The starting design was a nanobody whose binding loops lay across a helix and the neighbouring strands of its target, a DUF2835 domain-containing protein from Pseudoalteromonadaceae. Every structure and outcome here was predicted by computer, not measured.

Target sequence: MQEYFFSMYLDYEQCLDFYNGSIKFVQVVEDGGKRIRFPVIHVRKFVSSIGIRGRFRLCLDEQSAFISLEKIA

Starting nanobody: EVQLVESGGGLVQPGGSLRLSCAASGFTINGYHMSWVRQAPGKGLEWIGRIAQYFPPSYNPSLKSLVTISRDNSKNTLYLQMNSLRAEDTATYYCARNAFGSGYRYDIWGQGTTVTVSS

Predicted starting complex, target first:
């Protein structure tokens, strides 16, 4: 299992791009500087009326497939 | 007032390289999908590529090996690096801000910068 931490800060209008049907992945820069891609569908549950503002823990399996995304702060 | 202003165009020889700049004002580019689009004389618009903070970069497959889009958030500036230029790359190059929730609509355009590739 691979574990990564990152922050996201977006206003609600900026989060509308997570629902664009032609976009399949998000890409973040985790705390160690690595670029990580994972399916956009897993971010949508964190969108609120004020957008997204928080810290996240991402877990991938050994083949880099998505396991979980949790808001930790 | 929101604006996009391109610069860095000019005359370049075949095989040469050029970096175009797009300075944004009135908004922060980091929160948006930003695109480069070009229009050759007498032709329609051709999408080059797109970059955003939380999304992988996306490029027109026919141009992917020749171009790289980047940005400098501290300068609120978008860049297009072009390499191995050919005569068919002669065009007016525009930067544009993608409308939220759409990968194909643009709500802010620059005025364009002209690149001429000629011997």
């Amino acid at each position: 299992m691979q574990e990564y931490f990152f922050s996201m800060y977006l206003d609600y209008e900026q989060c509308l791009d997570f629902y664009n049907g032609s976009i399949k992945f998000v890409q973040v820069v985790e705390d160690g500087g690595k670029r990580i891609r994972f399916p956009v569908i897993h971010v949508r549950k964190f969108v609120s009326s004020i957008g997204i503002r928080g810290r996240f823990r991402l877990c991938l399996d050994e083949q880099s497939a998505f396991i979980s995304l949790e808001k930790i702060a | 007032e929101v604006q996009l202003v391109e610069s860095g165009g000019g005359l370049v020889q075949p095989g040469g390289s050029l970096r175009l700049s797009c300075a944004a004002s009135g908004f922060t580019i980091n929160g948006y999908h930003m695109s480069w689009v070009r229009q050759a004389p007498g032709k329609g618009l051709e999408w080059i590529g797109r970059i955003a903070q939380y999304f992988p970069p996306s490029y027109n497959p026919s141009l992917k090996s020749l171009v790289t889009i980047s940005r400098d958030n501290s300068k609120n500036t978008l860049y297009l690096q072009m390499n191995s230029l050919r005569a068919e790359d002669t065009a007016t190059y525009y930067c544009a801000r993608n409308a939220f929730g759409s990968g194909y609509r643009y709500d802010i355009w620059g005025q364009g910068t002209t690149v001429t590739v000629s011997s």

Residues are numbered sequentially along each chain, not by an antibody scheme. In the nanobody's CDR2 loop, Tyr54 and Pro56 rested on the target's strands, while Phe55 reached across to the helix. His33 of CDR1 and Phe100 and Gly101 of CDR3 met that helix between target Glu13 and Asp17. Each round swapped residues in the best nanobody so far, called the reference.

Round 1 tried Gly103→Asp in CDR3, where the glycine only grazed Asn20 in a target loop. The variant came out far behind in the prediction. It had no reliable placement on the target, so the cause is uncertain, though a carboxylate may have been unwelcome near the target's acidic Asp17.

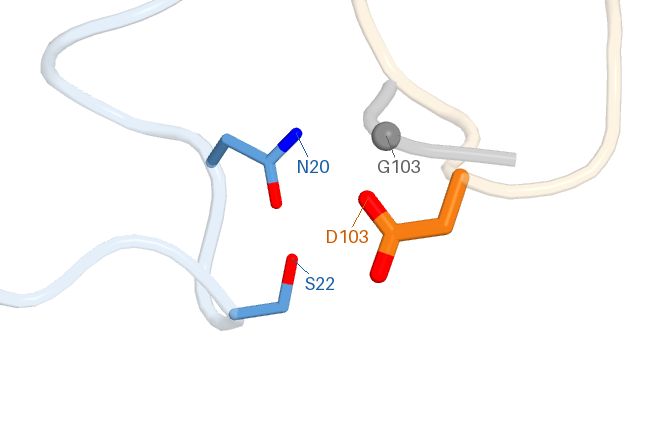
Gly103→Asp overlaid on the reference pose near target Asn20 and Ser22, with the old residue gray, the new one orange and the target blue. Dashes in these pictures mark polar contacts in a single prediction; the text follows the consensus of the predictions, so the two can differ.

Round 2 combined Tyr54→Arg + Phe55→Tyr + Gly101→Asp. Tyr54 had lain against target Met8 and Leu10 and hydrogen-bonded to the backbones of Tyr9 and Gln27. Phe55 had touched target Asp17, Phe18, Ile23 and Val26, and Gly101's backbone had bonded to Asp17. The combination ranked much worse and lacked a trustworthy pose. Polar groups entering hydrophobic sites could explain this, as could one acid facing another, but no single swap can be blamed.

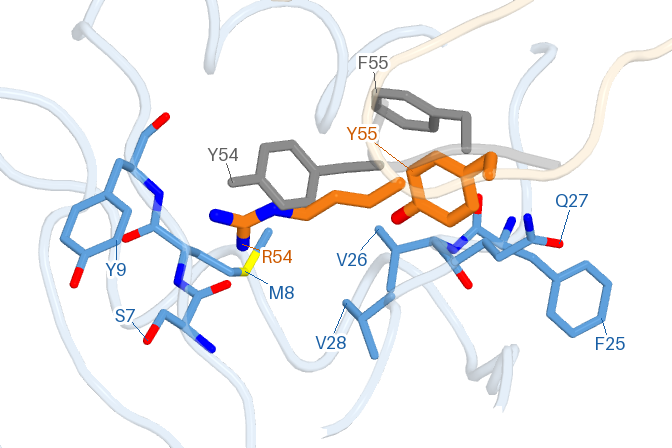
Tyr54→Arg + Phe55→Tyr overlaid on the reference pose, with target Ser7 to Tyr9 and Phe25 to Val28.

In round 3, Gly31→Asn changed a CDR1 residue that had only brushed target Gln14. The modelled interface improved, and this variant became the reference. Asn31 settled against Gln14 and gained a backbone hydrogen bond to it, suggesting that a modest polar residue suited this polar part of the helix.

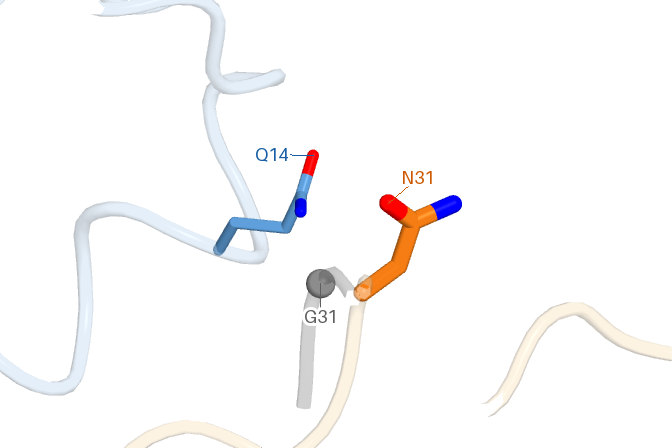
Gly31→Asn beside target Gln14.

Round 4 made the swap Gly103→Leu, at the glycine that skimmed target Asn20. The result was a far poorer predicted binder. No dependable pose emerged; perhaps the loop, as it then stood, could not easily accommodate a side chain here.

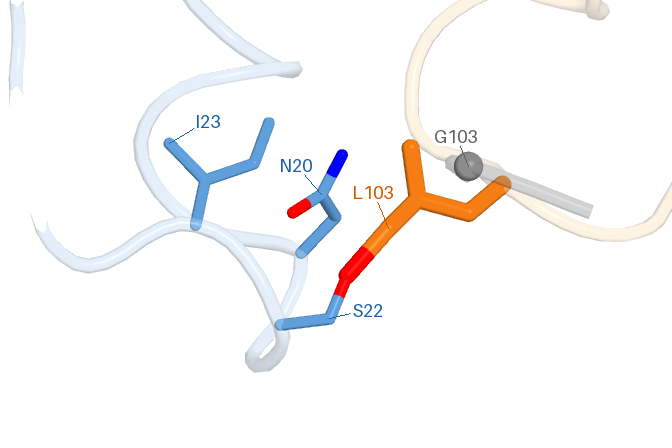
Gly103→Leu with target Asn20, Ser22 and Ile23.

Pro56→His, in round 5, replaced a ring nestled against target Phe25, Val26, Gln27 and Arg37. It ranked far worse, leaving the nanobody's position unresolved. Proline is compact and restrains the backbone, and a larger, more polar histidine may have spoiled both the fit and the turn of CDR2.

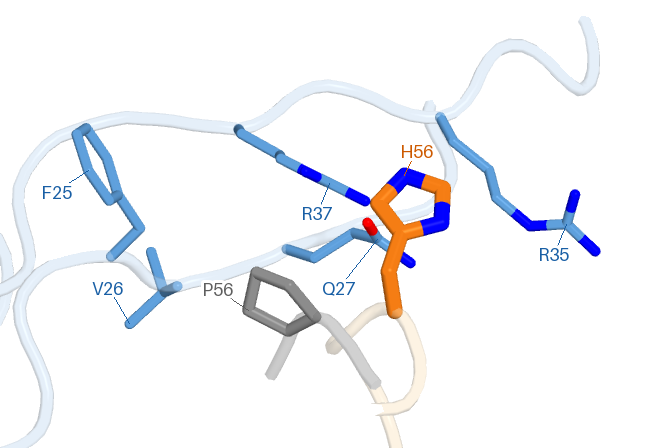
Pro56→His overlaid on the reference pose, with target Phe25, Val26, Gln27, Arg35 and Arg37.

Round 6 tested Phe100→Met, where the aromatic ring leaned on Glu13 and Gln14 of the target helix. The prediction put it far behind, without a convincing complex. Methionine is hydrophobic too, but its flexible chain probably made a poor substitute for a broad, rigid face.

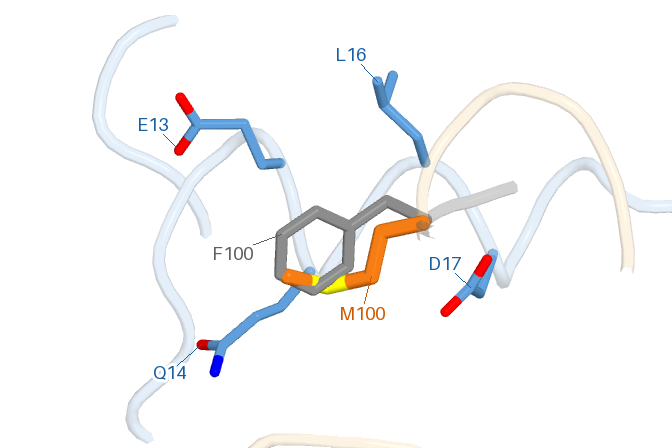
Phe100→Met with target Glu13, Gln14, Leu16 and Asp17.

Round 7 exchanged the same ring over target Glu13 and Gln14 through Phe100→Leu. This also ranked much worse. Its contacts could not be read reliably, but the result hinted again that greasiness alone did not replace phenylalanine's shape.

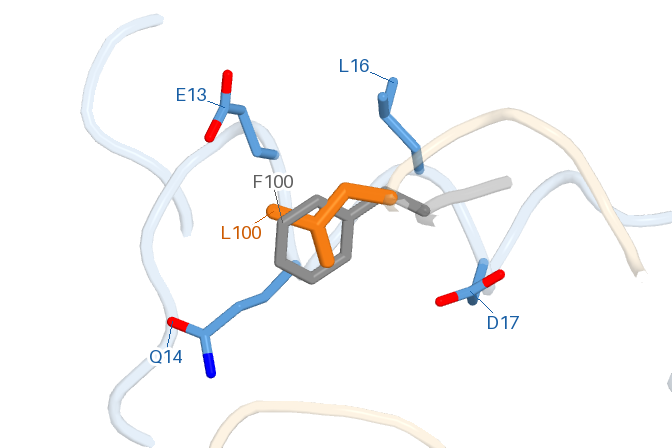
Phe100→Leu overlaid on the reference pose, with target Glu13, Gln14, Leu16 and Asp17.

Round 8 brought Tyr54→Val, at the residue that covered target Met8 and Leu10 and bonded to the backbones of Tyr9 and Gln27. The modelled interface deteriorated sharply, and no clear pose remained. Valine presumably fell short of the hydrophobic patch, and it has no hydroxyl to offer the backbone of Tyr9.

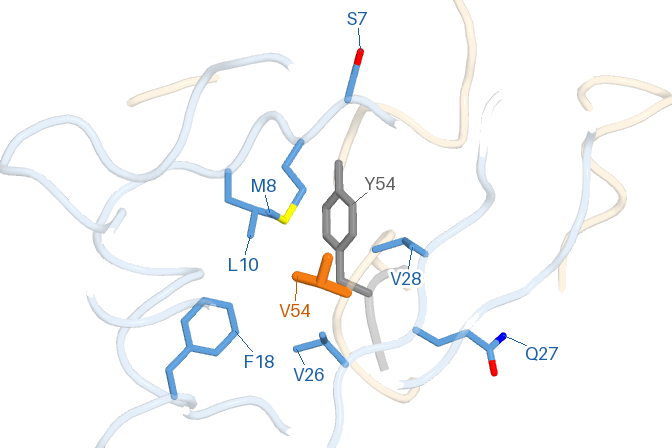
Tyr54→Val among target residues including Met8, Leu10, Phe18 and Gln27.

In round 9, Gly101→Tyr altered the residue whose backbone hydrogen-bonded to target Asp17. The variant fell far behind in the prediction and could not be placed with confidence. A bulky ring may have kept the loop from approaching the helix closely.

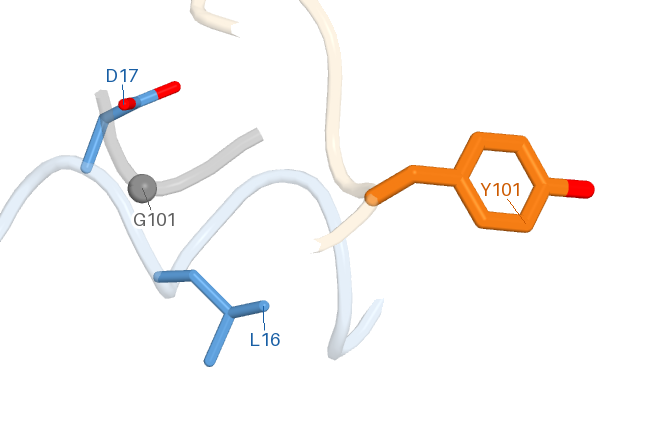
Gly101→Tyr overlaid on the reference pose, beside target Leu16 and Asp17.

Round 10 changed CDR3 with Ala99→Arg + Ser102→His + Gly103→Leu. Ala99 had made glancing contact with target Asp17, Ser102 had a backbone hydrogen bond to it, and Gly103 just reached target Asn20. This was a better predicted binder, and all three swaps joined Asn31 in the reference.

Leu103 now lay against target Asn20 and Ile23. Arg99 had no consistent target contact and His102 only brushed Asp17, while Asn31 lost its packing against target Gln14. The leucine's new contacts plausibly helped, yet the same swap alone had fared badly in round 4. Its companions may have reshaped the loop to make room for it, so the gain belonged to the combination.

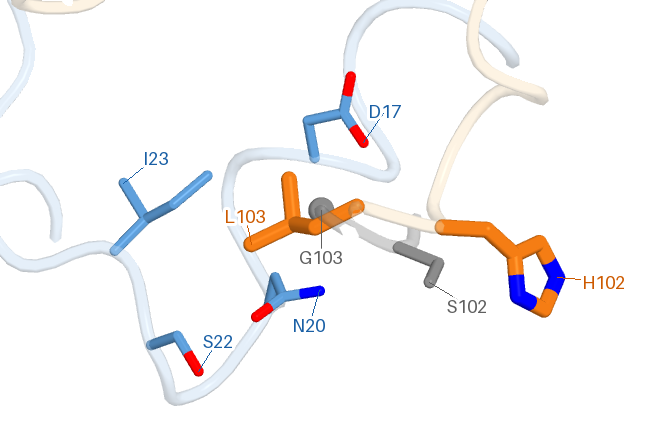
Gly103→Leu + Ser102→His with target Asp17, Asn20, Ser22 and Ile23.

Round 11 tried Phe100→Ile, with the ring still resting on target Glu13 and Gln14. It ranked worse than the reference. Isoleucine touched the same residues, so the contacts did not explain the drop, though a branched chain may cover the helix less well than a flat ring.

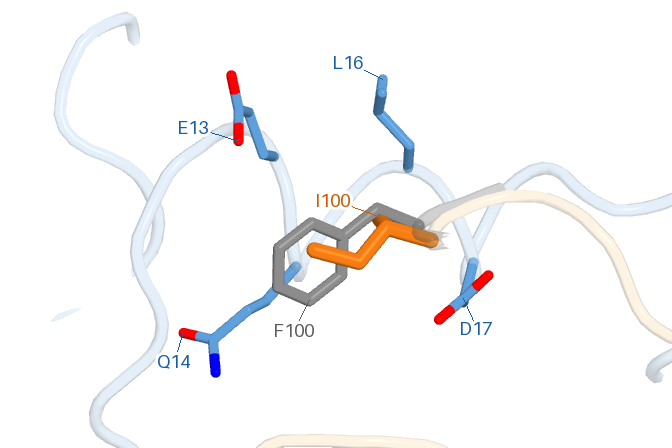
Phe100→Ile with target Glu13, Gln14, Leu16 and Asp17.

Tyr54→Leu followed in round 12, at the tyrosine lying over target Met8 and Leu10 and bonded to Tyr9 and Gln27. Predicted binding was much poorer, with no credible pose. Since a longer hydrophobic chain than valine's did not suffice either, the site probably depended on the ring, the hydroxyl or both.

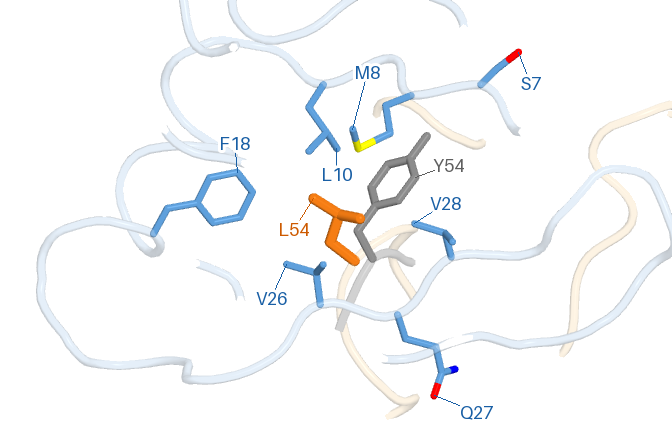
Tyr54→Leu among target residues including Met8, Leu10, Phe18 and Gln27.

Round 13 introduced Gln53→Pro at a CDR2 residue in only marginal contact with target Gln27. The variant ranked far worse, and its placement was uncertain. Proline removes a backbone NH and limits the chain's angles, which might have displaced the adjacent Tyr54 and Phe55.

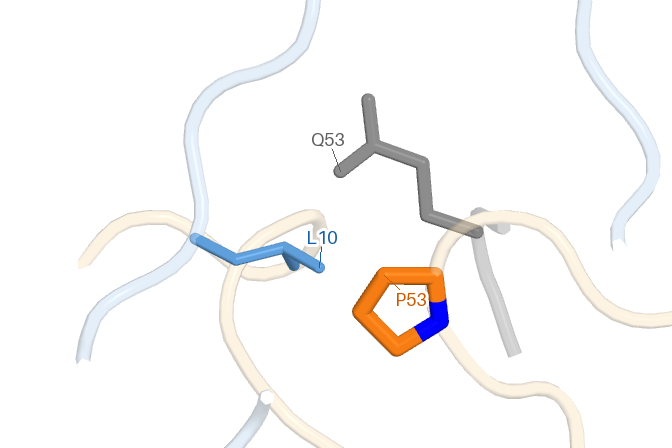
Gln53→Pro near target Leu10.

In round 14, Phe55→Ala shortened a side chain that now sat against target Asp17, Phe18 and Ile23. The modelled interface deteriorated severely, with no well-defined complex. A methyl group likely left empty the largely hydrophobic space that the ring had filled.

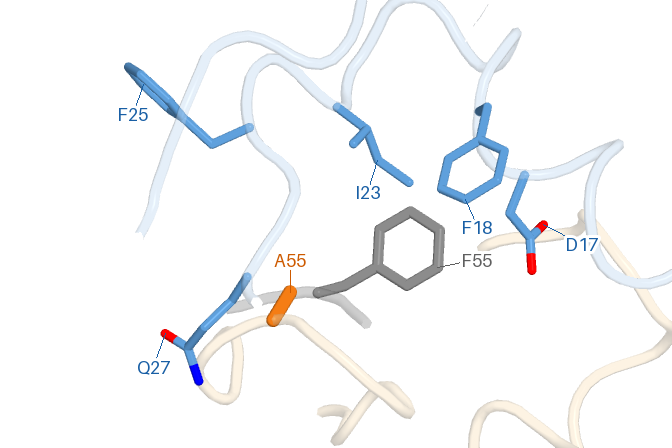
Phe55→Ala overlaid on the reference pose, with target Asp17, Phe18, Ile23, Phe25 and Gln27.

Round 15 tested Gly101→Lys, at the backbone contact with target Asp17. It came out far behind in the prediction. Although lysine could in principle pair with that acid, no reliable pose appeared. Together with the tyrosine result, this suggested a need for glycine's small size or backbone freedom.

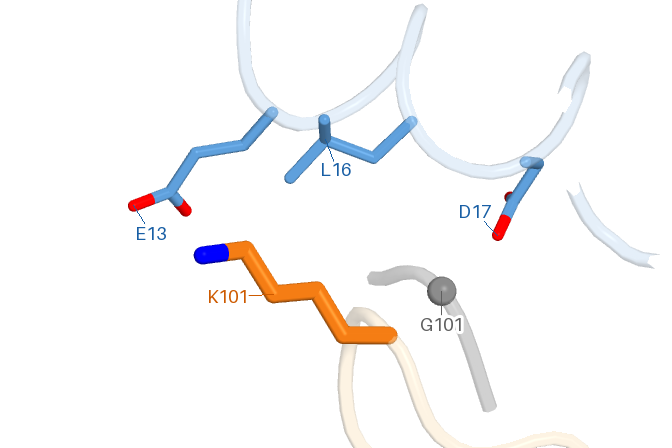
Gly101→Lys with target Glu13, Leu16 and Asp17.

Round 16 applied Pro56→Glu to the residue seated on target Phe25, Val26, Gln27 and Arg37. The variant ranked much worse. Glu56 lay against Arg37 and formed a salt bridge with it, but the packing on Phe25 through Gln27 vanished, and the nanobody's Tyr54 lost its hydrogen bond to target Tyr9. A charge pair apparently could not repay the loss of a snug fit along the strand.

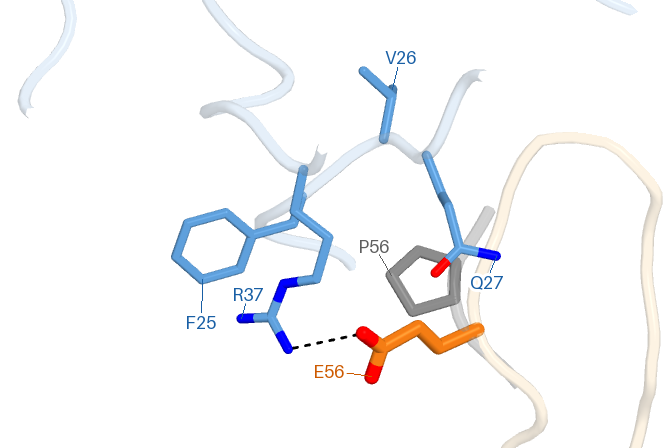
Pro56→Glu with target Phe25, Val26, Gln27 and Arg37.

Leu103→Ala, in round 17, trimmed the side chain touching target Asn20 and Ile23. This gave a far poorer predicted binder without a settled pose. In the altered CDR3, then, the leucine itself mattered, probably because it reached a surface that alanine could not.

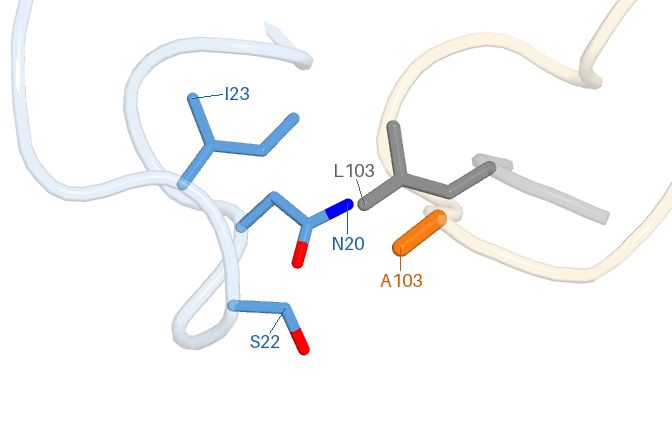
Leu103→Ala with target Asn20, Ser22 and Ile23.

Round 18 made the swap Tyr104→Asp at a CDR3 position with no lasting target contact. It came out ahead in the prediction and was carried into the reference. Asp104 did not engage the target either, but neighbouring Leu103 gained packing against target Asp17. The benefit may have been indirect, through a shift in how the loop sat.

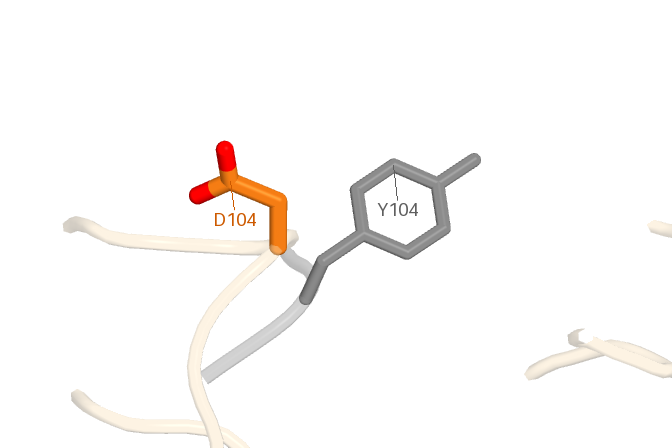
Tyr104→Asp, with no target residue close enough to be drawn.

Round 19 tried Phe55→Lys, at the ring lodged against target Asp17, Phe18 and Ile23. It ranked far worse and yielded no trustworthy arrangement. Burying a charge beside Phe18 and Ile23 would probably cost more than any attraction to Asp17 could return, and lysine, like alanine, lacks the ring.

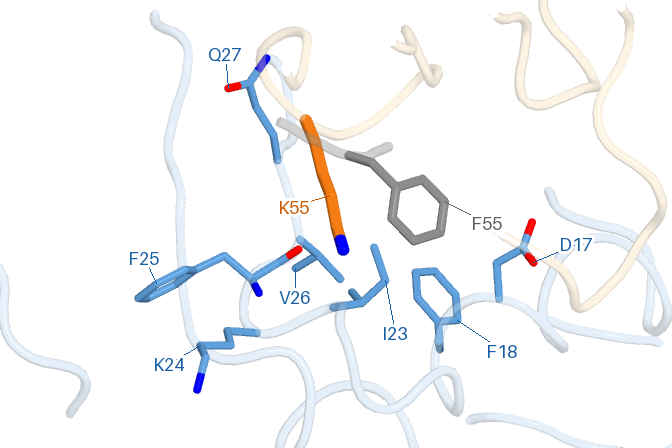
Phe55→Lys overlaid on the reference pose, with target Asp17, Phe18 and Ile23 to Gln27.

The best design overall was the reference from round 18, carrying Gly31→Asn + Ala99→Arg + Ser102→His + Gly103→Leu + Tyr104→Asp. It ranked far better than the start, and its interface was predicted with confidence.

Final nanobody: EVQLVESGGGLVQPGGSLRLSCAASGFTINNYHMSWVRQAPGKGLEWIGRIAQYFPPSYNPSLKSLVTISRDNSKNTLYLQMNSLRAEDTATYYCARNRFGHLDRYDIWGQGTTVTVSS

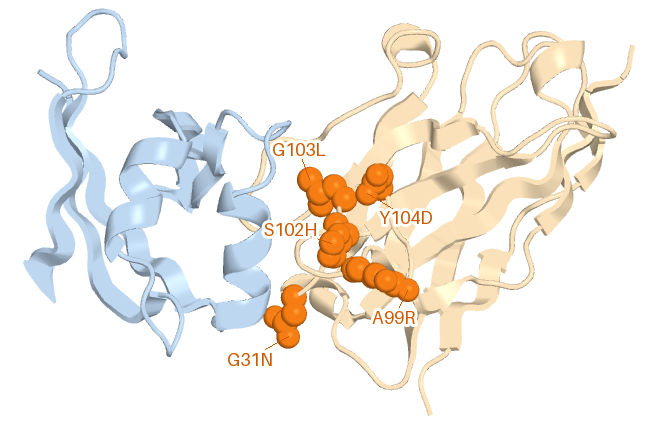
The whole final complex, with the target pale blue, the nanobody pale orange and the side chains that differ from the start as orange spheres.

Against this target, the predictions favored a CDR2 built on three rings. Tyr54 covered target Met8 and Leu10 while hydrogen-bonding to the strand backbones, Phe55 filled the space beside target Phe18 and Ile23, and Pro56 fitted against target Phe25 through Gln27 and Arg37. Along the helix, they favored an aromatic Phe100 over target Glu13 and Gln14, a polar Asn31 beside Gln14, and a glycine at 101 whose backbone could reach target Asp17. The nanobody's His33 also hydrogen-bonded to Asp17 in the final model, though it was never varied.

A leucine at binder position 103 extended the interface to target Asn20 and Ile23, but was favored only when Arg99 and His102 came with it. Next door, aspartate was preferred to tyrosine at 104 despite making no direct contact. The changes to avoid, by these predictions, were trading the interface aromatics for aliphatic or charged side chains, adding bulk at 101, putting proline at 53, and giving up Pro56, even for a salt bridge.